User: An arginine stands beside a hydrophobic stretch of helix on my target, the ribonuclease P protein component from Ilumatobacteraceae. My binder is a nanobody.

Target: MIWRIRERDAFARLAREGSRIRTSSLWCTYLPDPGAEPPRLAFAIGRAVGPAVTRNRVRRRLRALLSTGVEPPPGWYLIGARPGVTELTFDQLRVELIALLAKIPSNSRTR

Starting binder: DVQLVESGGGLVQPGGSLRLSCAASESISSKKGMAWYRQGPGEQRELVAVIFSADIIYYADSVKGRFTISRDNAKNMVYLLMSNLRPEDTAVYYCNRFLRGPWGQGTQVTVSS

Modelled complex:
């Protein structure tokens, strides 16, 4: 289960203090937090990715994957995409998201 | 809740091979990633491999080309075939769902001459 980031100051904390990870089509800024269970997520899918319909499709695909077992550890996550993300099939996007999340240190996931 | 039991560890010489097994108490959806992790002495636990299906597999760079993950959904099993083993592969190996805890006992793999 994943929840939406609702707090405006959370985005400032992510920008200021967050750890940054990336793959060829995805990036993520995150803050581990055992108290943020379920994980709190937001998406940064900019206009360079495409028109609104395209951006909404990318958000839906990422949310579906994050809800079905590619869920990150407790914490705060801003997940973004580069234009190349639109060329990926759903399964290719899953692989790239796995590769992205695999960069999170495992010691932050005790429990 | 699914019980996961690791087995197949042991002592092996460098360059050797070993096959780890993970038995699940019940069927796990193919949409859920199954993973092998390892933890060496004094080290943090690290991801080794993840499998969703035969076509959707991820390997850590340190084991890519040497390890093969597979699963048999009919038998509720996940396997890790480890080849060309090195001393730095020495660790306790754990099976779990991708990005999940808590952790079981694991199975010890020791690579030493």
């Amino acid at each position: 289960m994943i929840w939406r980031i609702r707090e405006r100051d959370a985005f400032a904390r992510l920008a200021r203090e967050g750890s940054r990870i990336r793959t060829s089509s995805l990036w993520c800024t995150y803050l581990p937090d055992p108290g943020a269970e379920p994980p709190r997520l937001a998406f940064a899918i900019g206009r360079a990715v495409g028109p609104a319909v395209t951006r909404n499709r990318v958000r839906r695909r990422l949310r579906a994957l994050l809800s079905t077992g590619v869920e990150p550890p407790p914490g705060w996550y801003l997940i973004g995409a580069r234009p190349g993300v639109t060329e990926l099939t759903f399964d290719q996007l899953r692989v790239e998201l796995i590769a992205l999340l695999a960069k999170i240190p495992s010691n932050s996931r005790t429990r | 809740d699914v019980q996961l039991v690791e087995s197949g560890g042991g002592l092996v010489q460098p360059g050797g091979s070993l096959r780890l097994s993970c038995a699940a108490s019940e069927s796990i959806s193919s949409k859920k990633g199954m993973a092998w992790y390892r933890q060496g002495p004094g080290e943090q636990r690290e991801l080794v491999a993840v499998i969703f299906s035969a076509d959707i597999i991820y390997y850590a760079d340190s084991v890519k080309g040497r390890f093969t993950i597979s699963r048999d959904n009919a038998k509720n099993m996940v396997y890790l075939l480890m080849s060309n083993l090195r001393p730095e592969d020495t660790a306790v190996y754990y099976c779990n769902r991708f990005l999940r805890g808590p952790w079981g006992q694991g199975t010890q793999v020791t690579v030493s001459s």

Where do they meet?

Advisor: That arginine is target R94, numbering each chain sequentially without an antibody scheme. The binder's CDR2 lies against its helix, while CDR3 reaches target V70 and E71 in a nearby loop. All structures and effects here are predicted, not measured. Each candidate is compared with the reference, the best design so far.

User: Would the CDR2 mutation I56F loosen the binder's grip?

Advisor: No, its predicted grip tightens. I56 touches target D91 and R94; in a shifted pose, F56 covers target V70, R94 and I98. The ring probably suits this hydrophobic patch. This candidate becomes the reference.

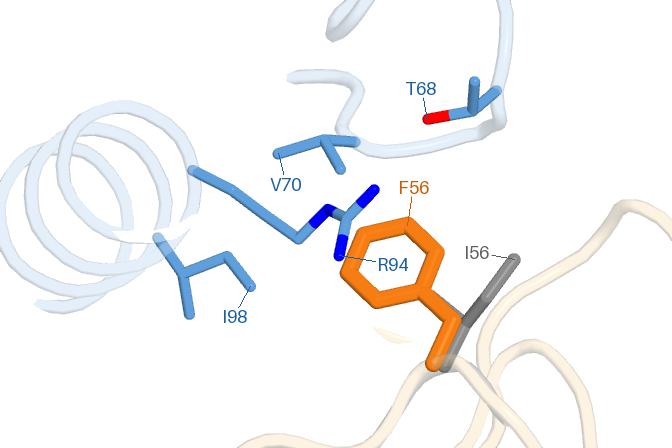
I56F near target V70, R94 and I98, with the old side chain gray, the new one orange and target residues blue. Each close-up shows one of several predicted models, with close polar atoms joined by dashes; the discussion ignores those that don't recur across predictions.

User: Is L99F, in CDR3, an improvement?

Advisor: No, a large predicted regression. L99 rests against target P73 and L101. With phenylalanine, no reliable pose emerges, so the cause is uncertain.

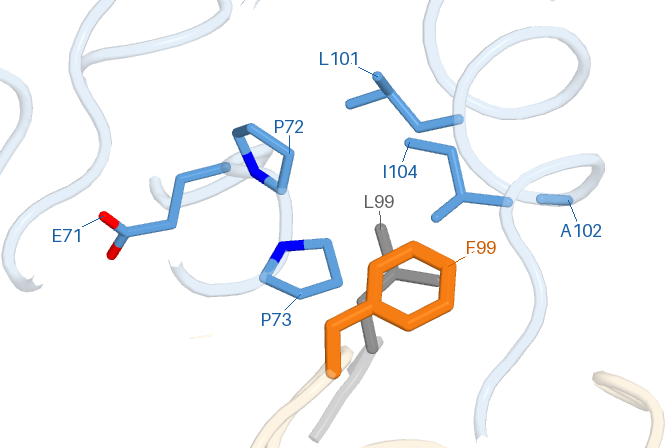
L99F near target P73 and L101.

User: Judge F52N, F56L and Y58L together: does binding drop?

Advisor: Yes, predicted binding drops sharply. These CDR2 rings cover target G69, V70, R94, V95 and I98. Without them the binder finds no convincing placement, though no single mutation can be blamed.

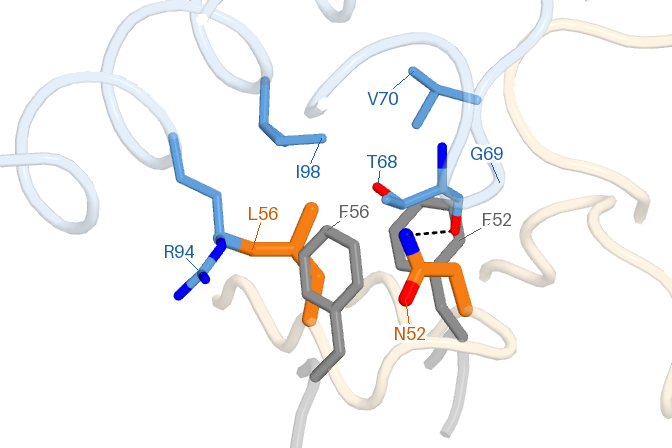
F56L and F52N near target V70, R94 and I98.

User: True or false: D55G costs some binding.

Advisor: False; it gains predicted binding and becomes the reference. Neither residue at this CDR2 position keeps contact with the target, but binder R100 gains a salt bridge to target E37. Any effect is presumably indirect, perhaps through glycine's flexibility.

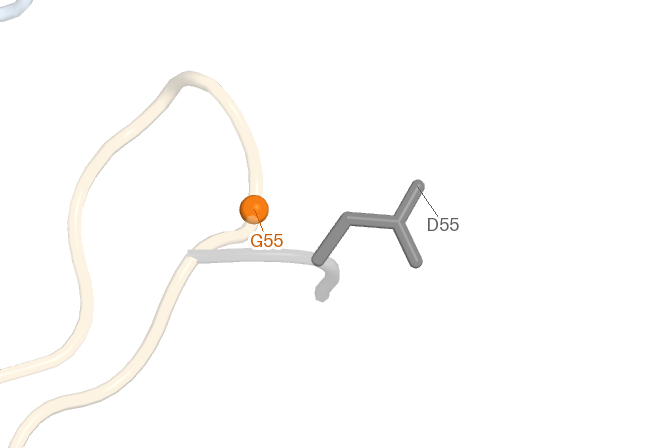
D55G, with no target residue close enough to draw.

User: Verdict on F52Y, F56M and Y58V together?

Advisor: Strongly detrimental in the prediction. Y52 adds a hydrogen bond to the backbone of target G69, but position 56 loses target I98 while gaining V95, and position 58 loses V95. Thinner hydrophobic coverage may outweigh the new bond.

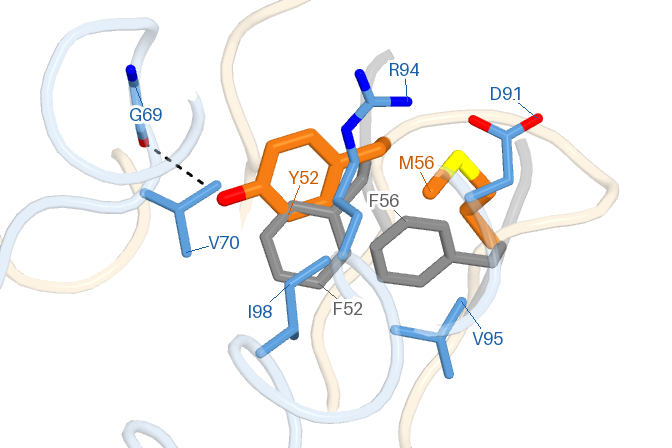
F52Y and F56M near target G69, V95 and I98.

User: Would G101E, in CDR3, be a step backward?

Advisor: No, predicted binding stands still. Glycine has no lasting contact, whereas glutamate touches target N107 and pairs with target R109. Meanwhile binder R100 loses its bridge to target E37, possibly an even trade. The reference keeps glycine.

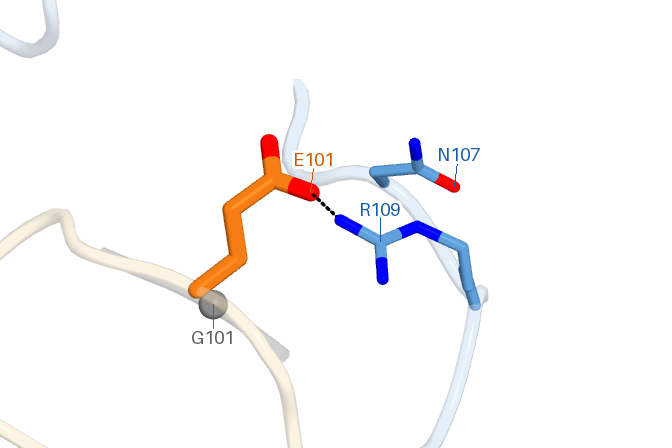
G101E near target N107 and R109.

User: Would F56Y lose grip?

Advisor: Yes, the modelled grip loosens. F56 touches target R94 and I98, but tyrosine keeps only R94. Its polar hydroxyl may pull the ring away from the hydrophobic surface.

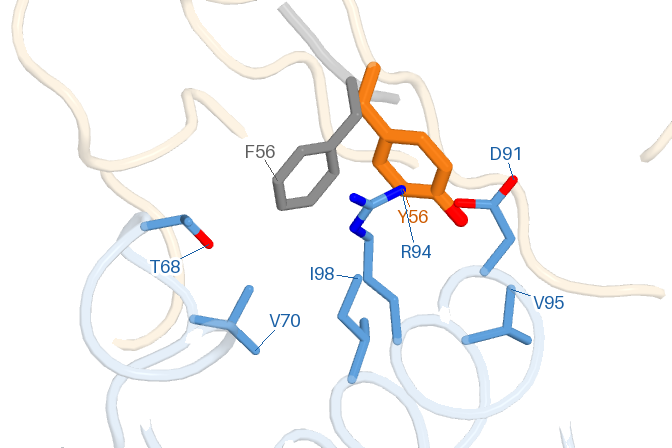
F56Y near target R94 and I98.

User: Does Y58R improve binding?

Advisor: No, a large regression is predicted. Arginine still reaches target V95 and I98, but a flexible, charged chain probably covers them less well than a ring. Binder R100 also loses its bridge to target E37.

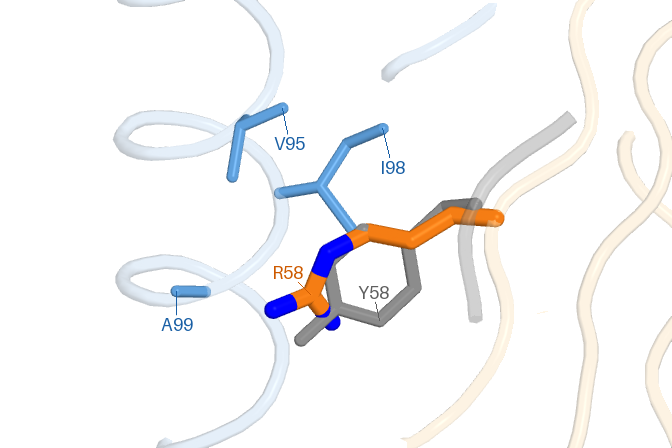
Y58R near target V95 and I98.

User: Judge S29A, A54D and F98W together: does binding drop?

Advisor: No, computed binding climbs, making this the reference. In CDR3, W98 keeps phenylalanine's contacts with target V70 and I98, adds A102, and hydrogen-bonds to the E71 backbone. Binder D54 forms a salt bridge with target R94, where alanine had no stable contact. Position 29, in CDR1, stays off the interface. This candidate alone cannot divide the credit.

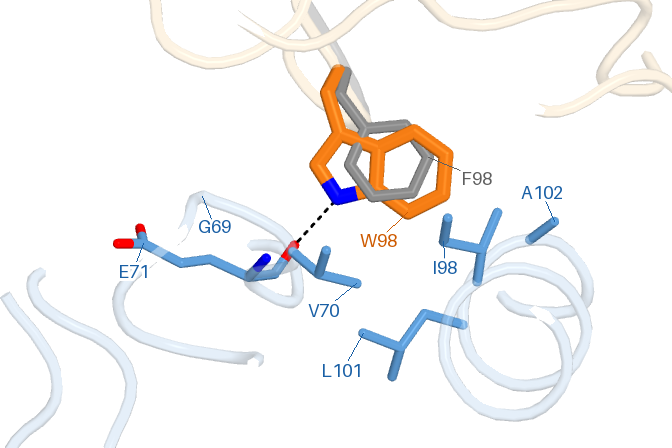
F98W near target V70, E71, I98 and A102.

User: True or false: combining D54Y, R100L and P102D costs binding.

Advisor: True, much of the predicted binding is lost. Y54 only grazes target R94, and L100 gives up the salt bridges to target E37 and E71. Position 102 still touches target R111. Lost charge pairing is a plausible cause.

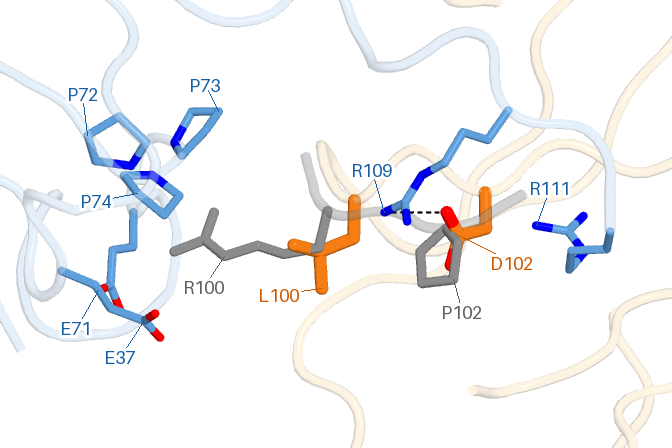
R100L and P102D near target E37, E71 and R111.

User: Verdict on V50I, F52Y and Y58R together?

Advisor: Highly detrimental, as predicted, with no trustworthy pose. In the reference, V50 brushes target I98 and both rings lie against it. Y58R fares badly alone and may account for much of this.

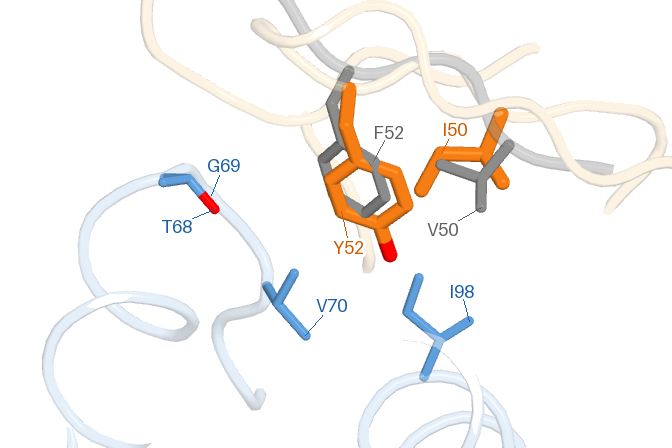
F52Y and V50I near target V70 and I98.

User: Is K32H, in CDR1, a step backward?

Advisor: No, the prediction barely moves. Lysine hydrogen-bonds to the backbone of target S67 and touches G69. Histidine does neither, so those contacts seem dispensable. The reference stays.

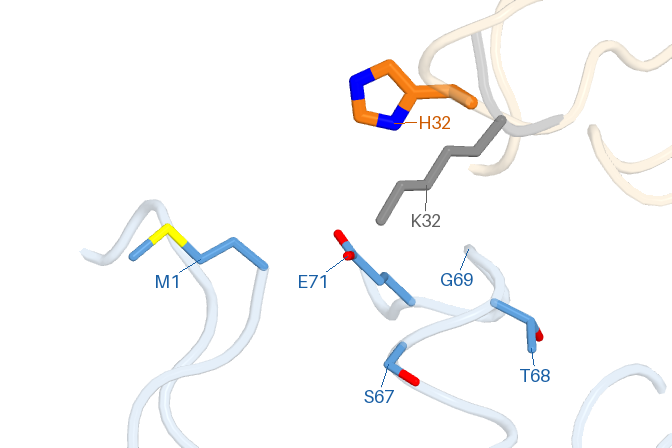
K32H near target S67 and G69.

User: Would W98M lose grip?

Advisor: Yes, its expected grip loosens. Methionine keeps target V70 and I98 but loses A102 and the bond to the E71 backbone. Tryptophan's broad ring and NH donor seem to fit here.

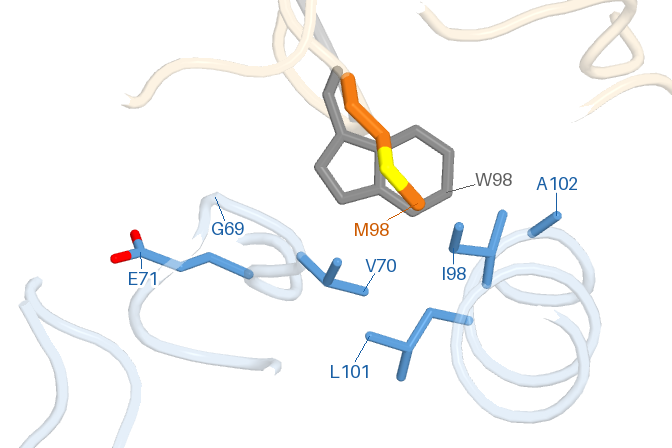
W98M near target V70, E71, I98 and A102.

User: Is R100W an improvement?

Advisor: No, a predicted regression. Arginine pairs with target E37 and E71, bonds to the P72 backbone and touches P74. Tryptophan trades all that for contact with target R111, suggesting this acidic spot prefers positive charge.

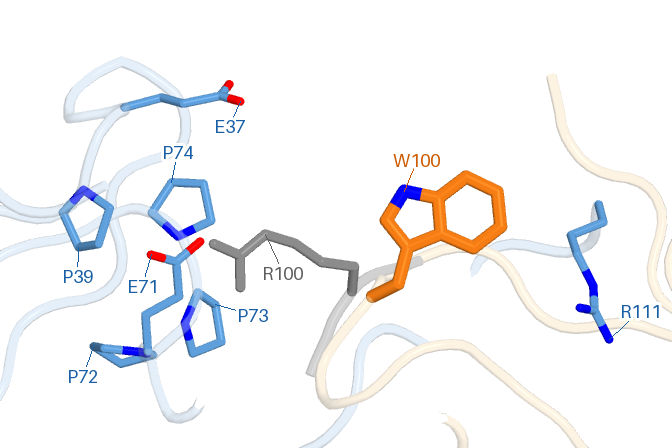
R100W near target E37, E71 and R111.

User: Judge L99F on the current reference: does binding drop?

Advisor: Yes, modelled binding drops. This time phenylalanine has a pose, adding target P72 and I104 to P73 and L101. However, binder W98 loses target V70 and binder R100 loses target P74, so the bulkier ring may displace its neighbours.

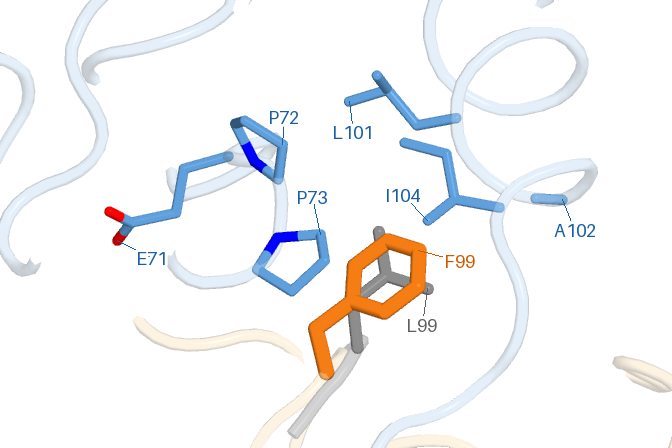
L99F near target P72, P73, L101 and I104.

User: True or false: F52L costs binding.

Advisor: True, predicted binding is lost. Phenylalanine sits against target G69, V70 and I98, while leucine only skims G69, V70 and R94. It is probably too small to span the patch.

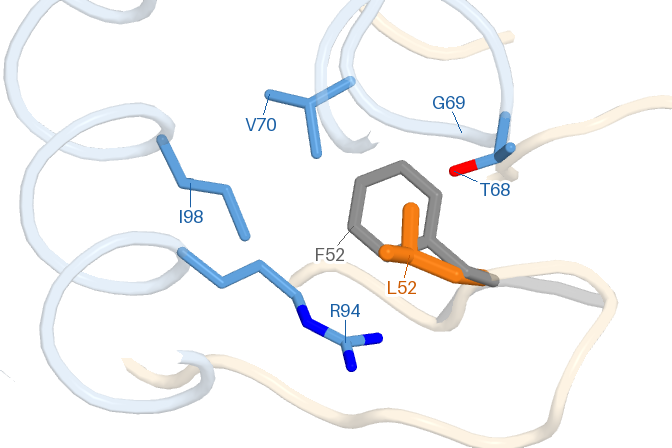
F52L near target G69, V70 and I98.

User: Verdict on M34L, in CDR1?

Advisor: Neutral in the prediction, so methionine stays. Neither side chain engages the target, and binder Y58 losing target A99 makes little apparent difference.

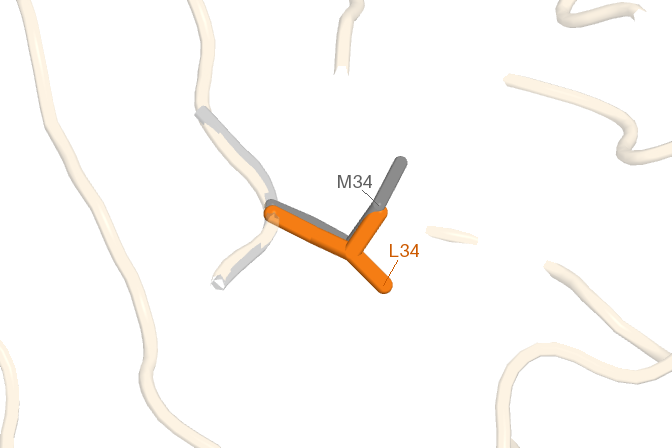
M34L, with no target residue within drawing range.

User: Would the reversal A29S be a step backward?

Advisor: No, computed binding holds level, and alanine stays. Neither residue has a lasting target contact. The earlier joint gain therefore probably comes from A54D, F98W or both.

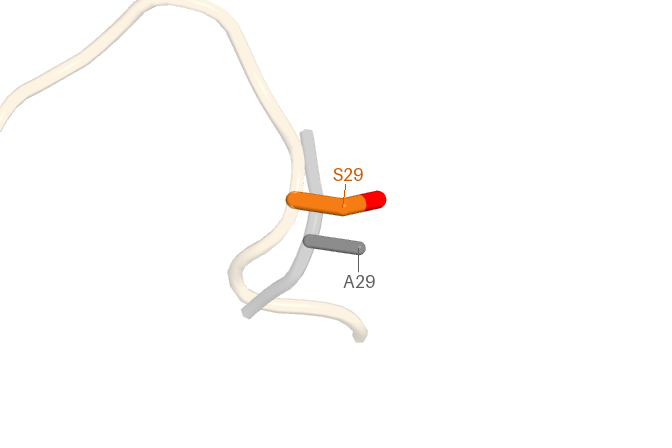
A29S, with no target residue near enough to show.

User: Which design is best overall, and what does this target want?

Advisor: The best carries S29A, A54D, D55G, I56F and F98W. Its predicted binding is far better than the starting design's, with a confidently modelled interface.

Best binder: DVQLVESGGGLVQPGGSLRLSCAASESIASKKGMAWYRQGPGEQRELVAVIFSDGFIYYADSVKGRFTISRDNAKNMVYLLMSNLRPEDTAVYYCNRWLRGPWGQGTQVTVSS

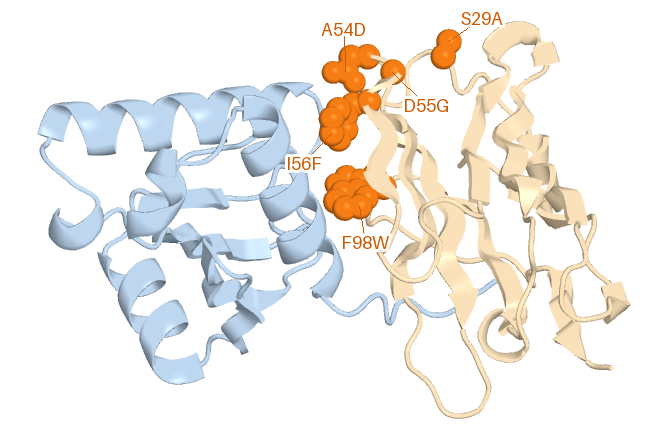
The whole final complex, with the target pale blue, the binder pale orange and side chains that differ from the start as orange spheres.

The predictions favor aromatic cover over target V70, V95 and I98, supplied by binder F52, F56, Y58 and W98, with the tryptophan also bonding to the target's E71 backbone. Binder position 99 does better with leucine than phenylalanine against target P73 and L101.

Around that core, they favor binder R100 facing target E37 and E71, and glycine at binder position 55. Binder D54 plausibly complements target R94, though it is never changed alone. Binder positions 29, 32, 34 and 101 tolerate the substitutions tried.

They argue against shrinking the binder's core rings, adding a hydroxyl at 56, placing arginine at 58 or replacing the charge at 100 with a hydrophobic side chain.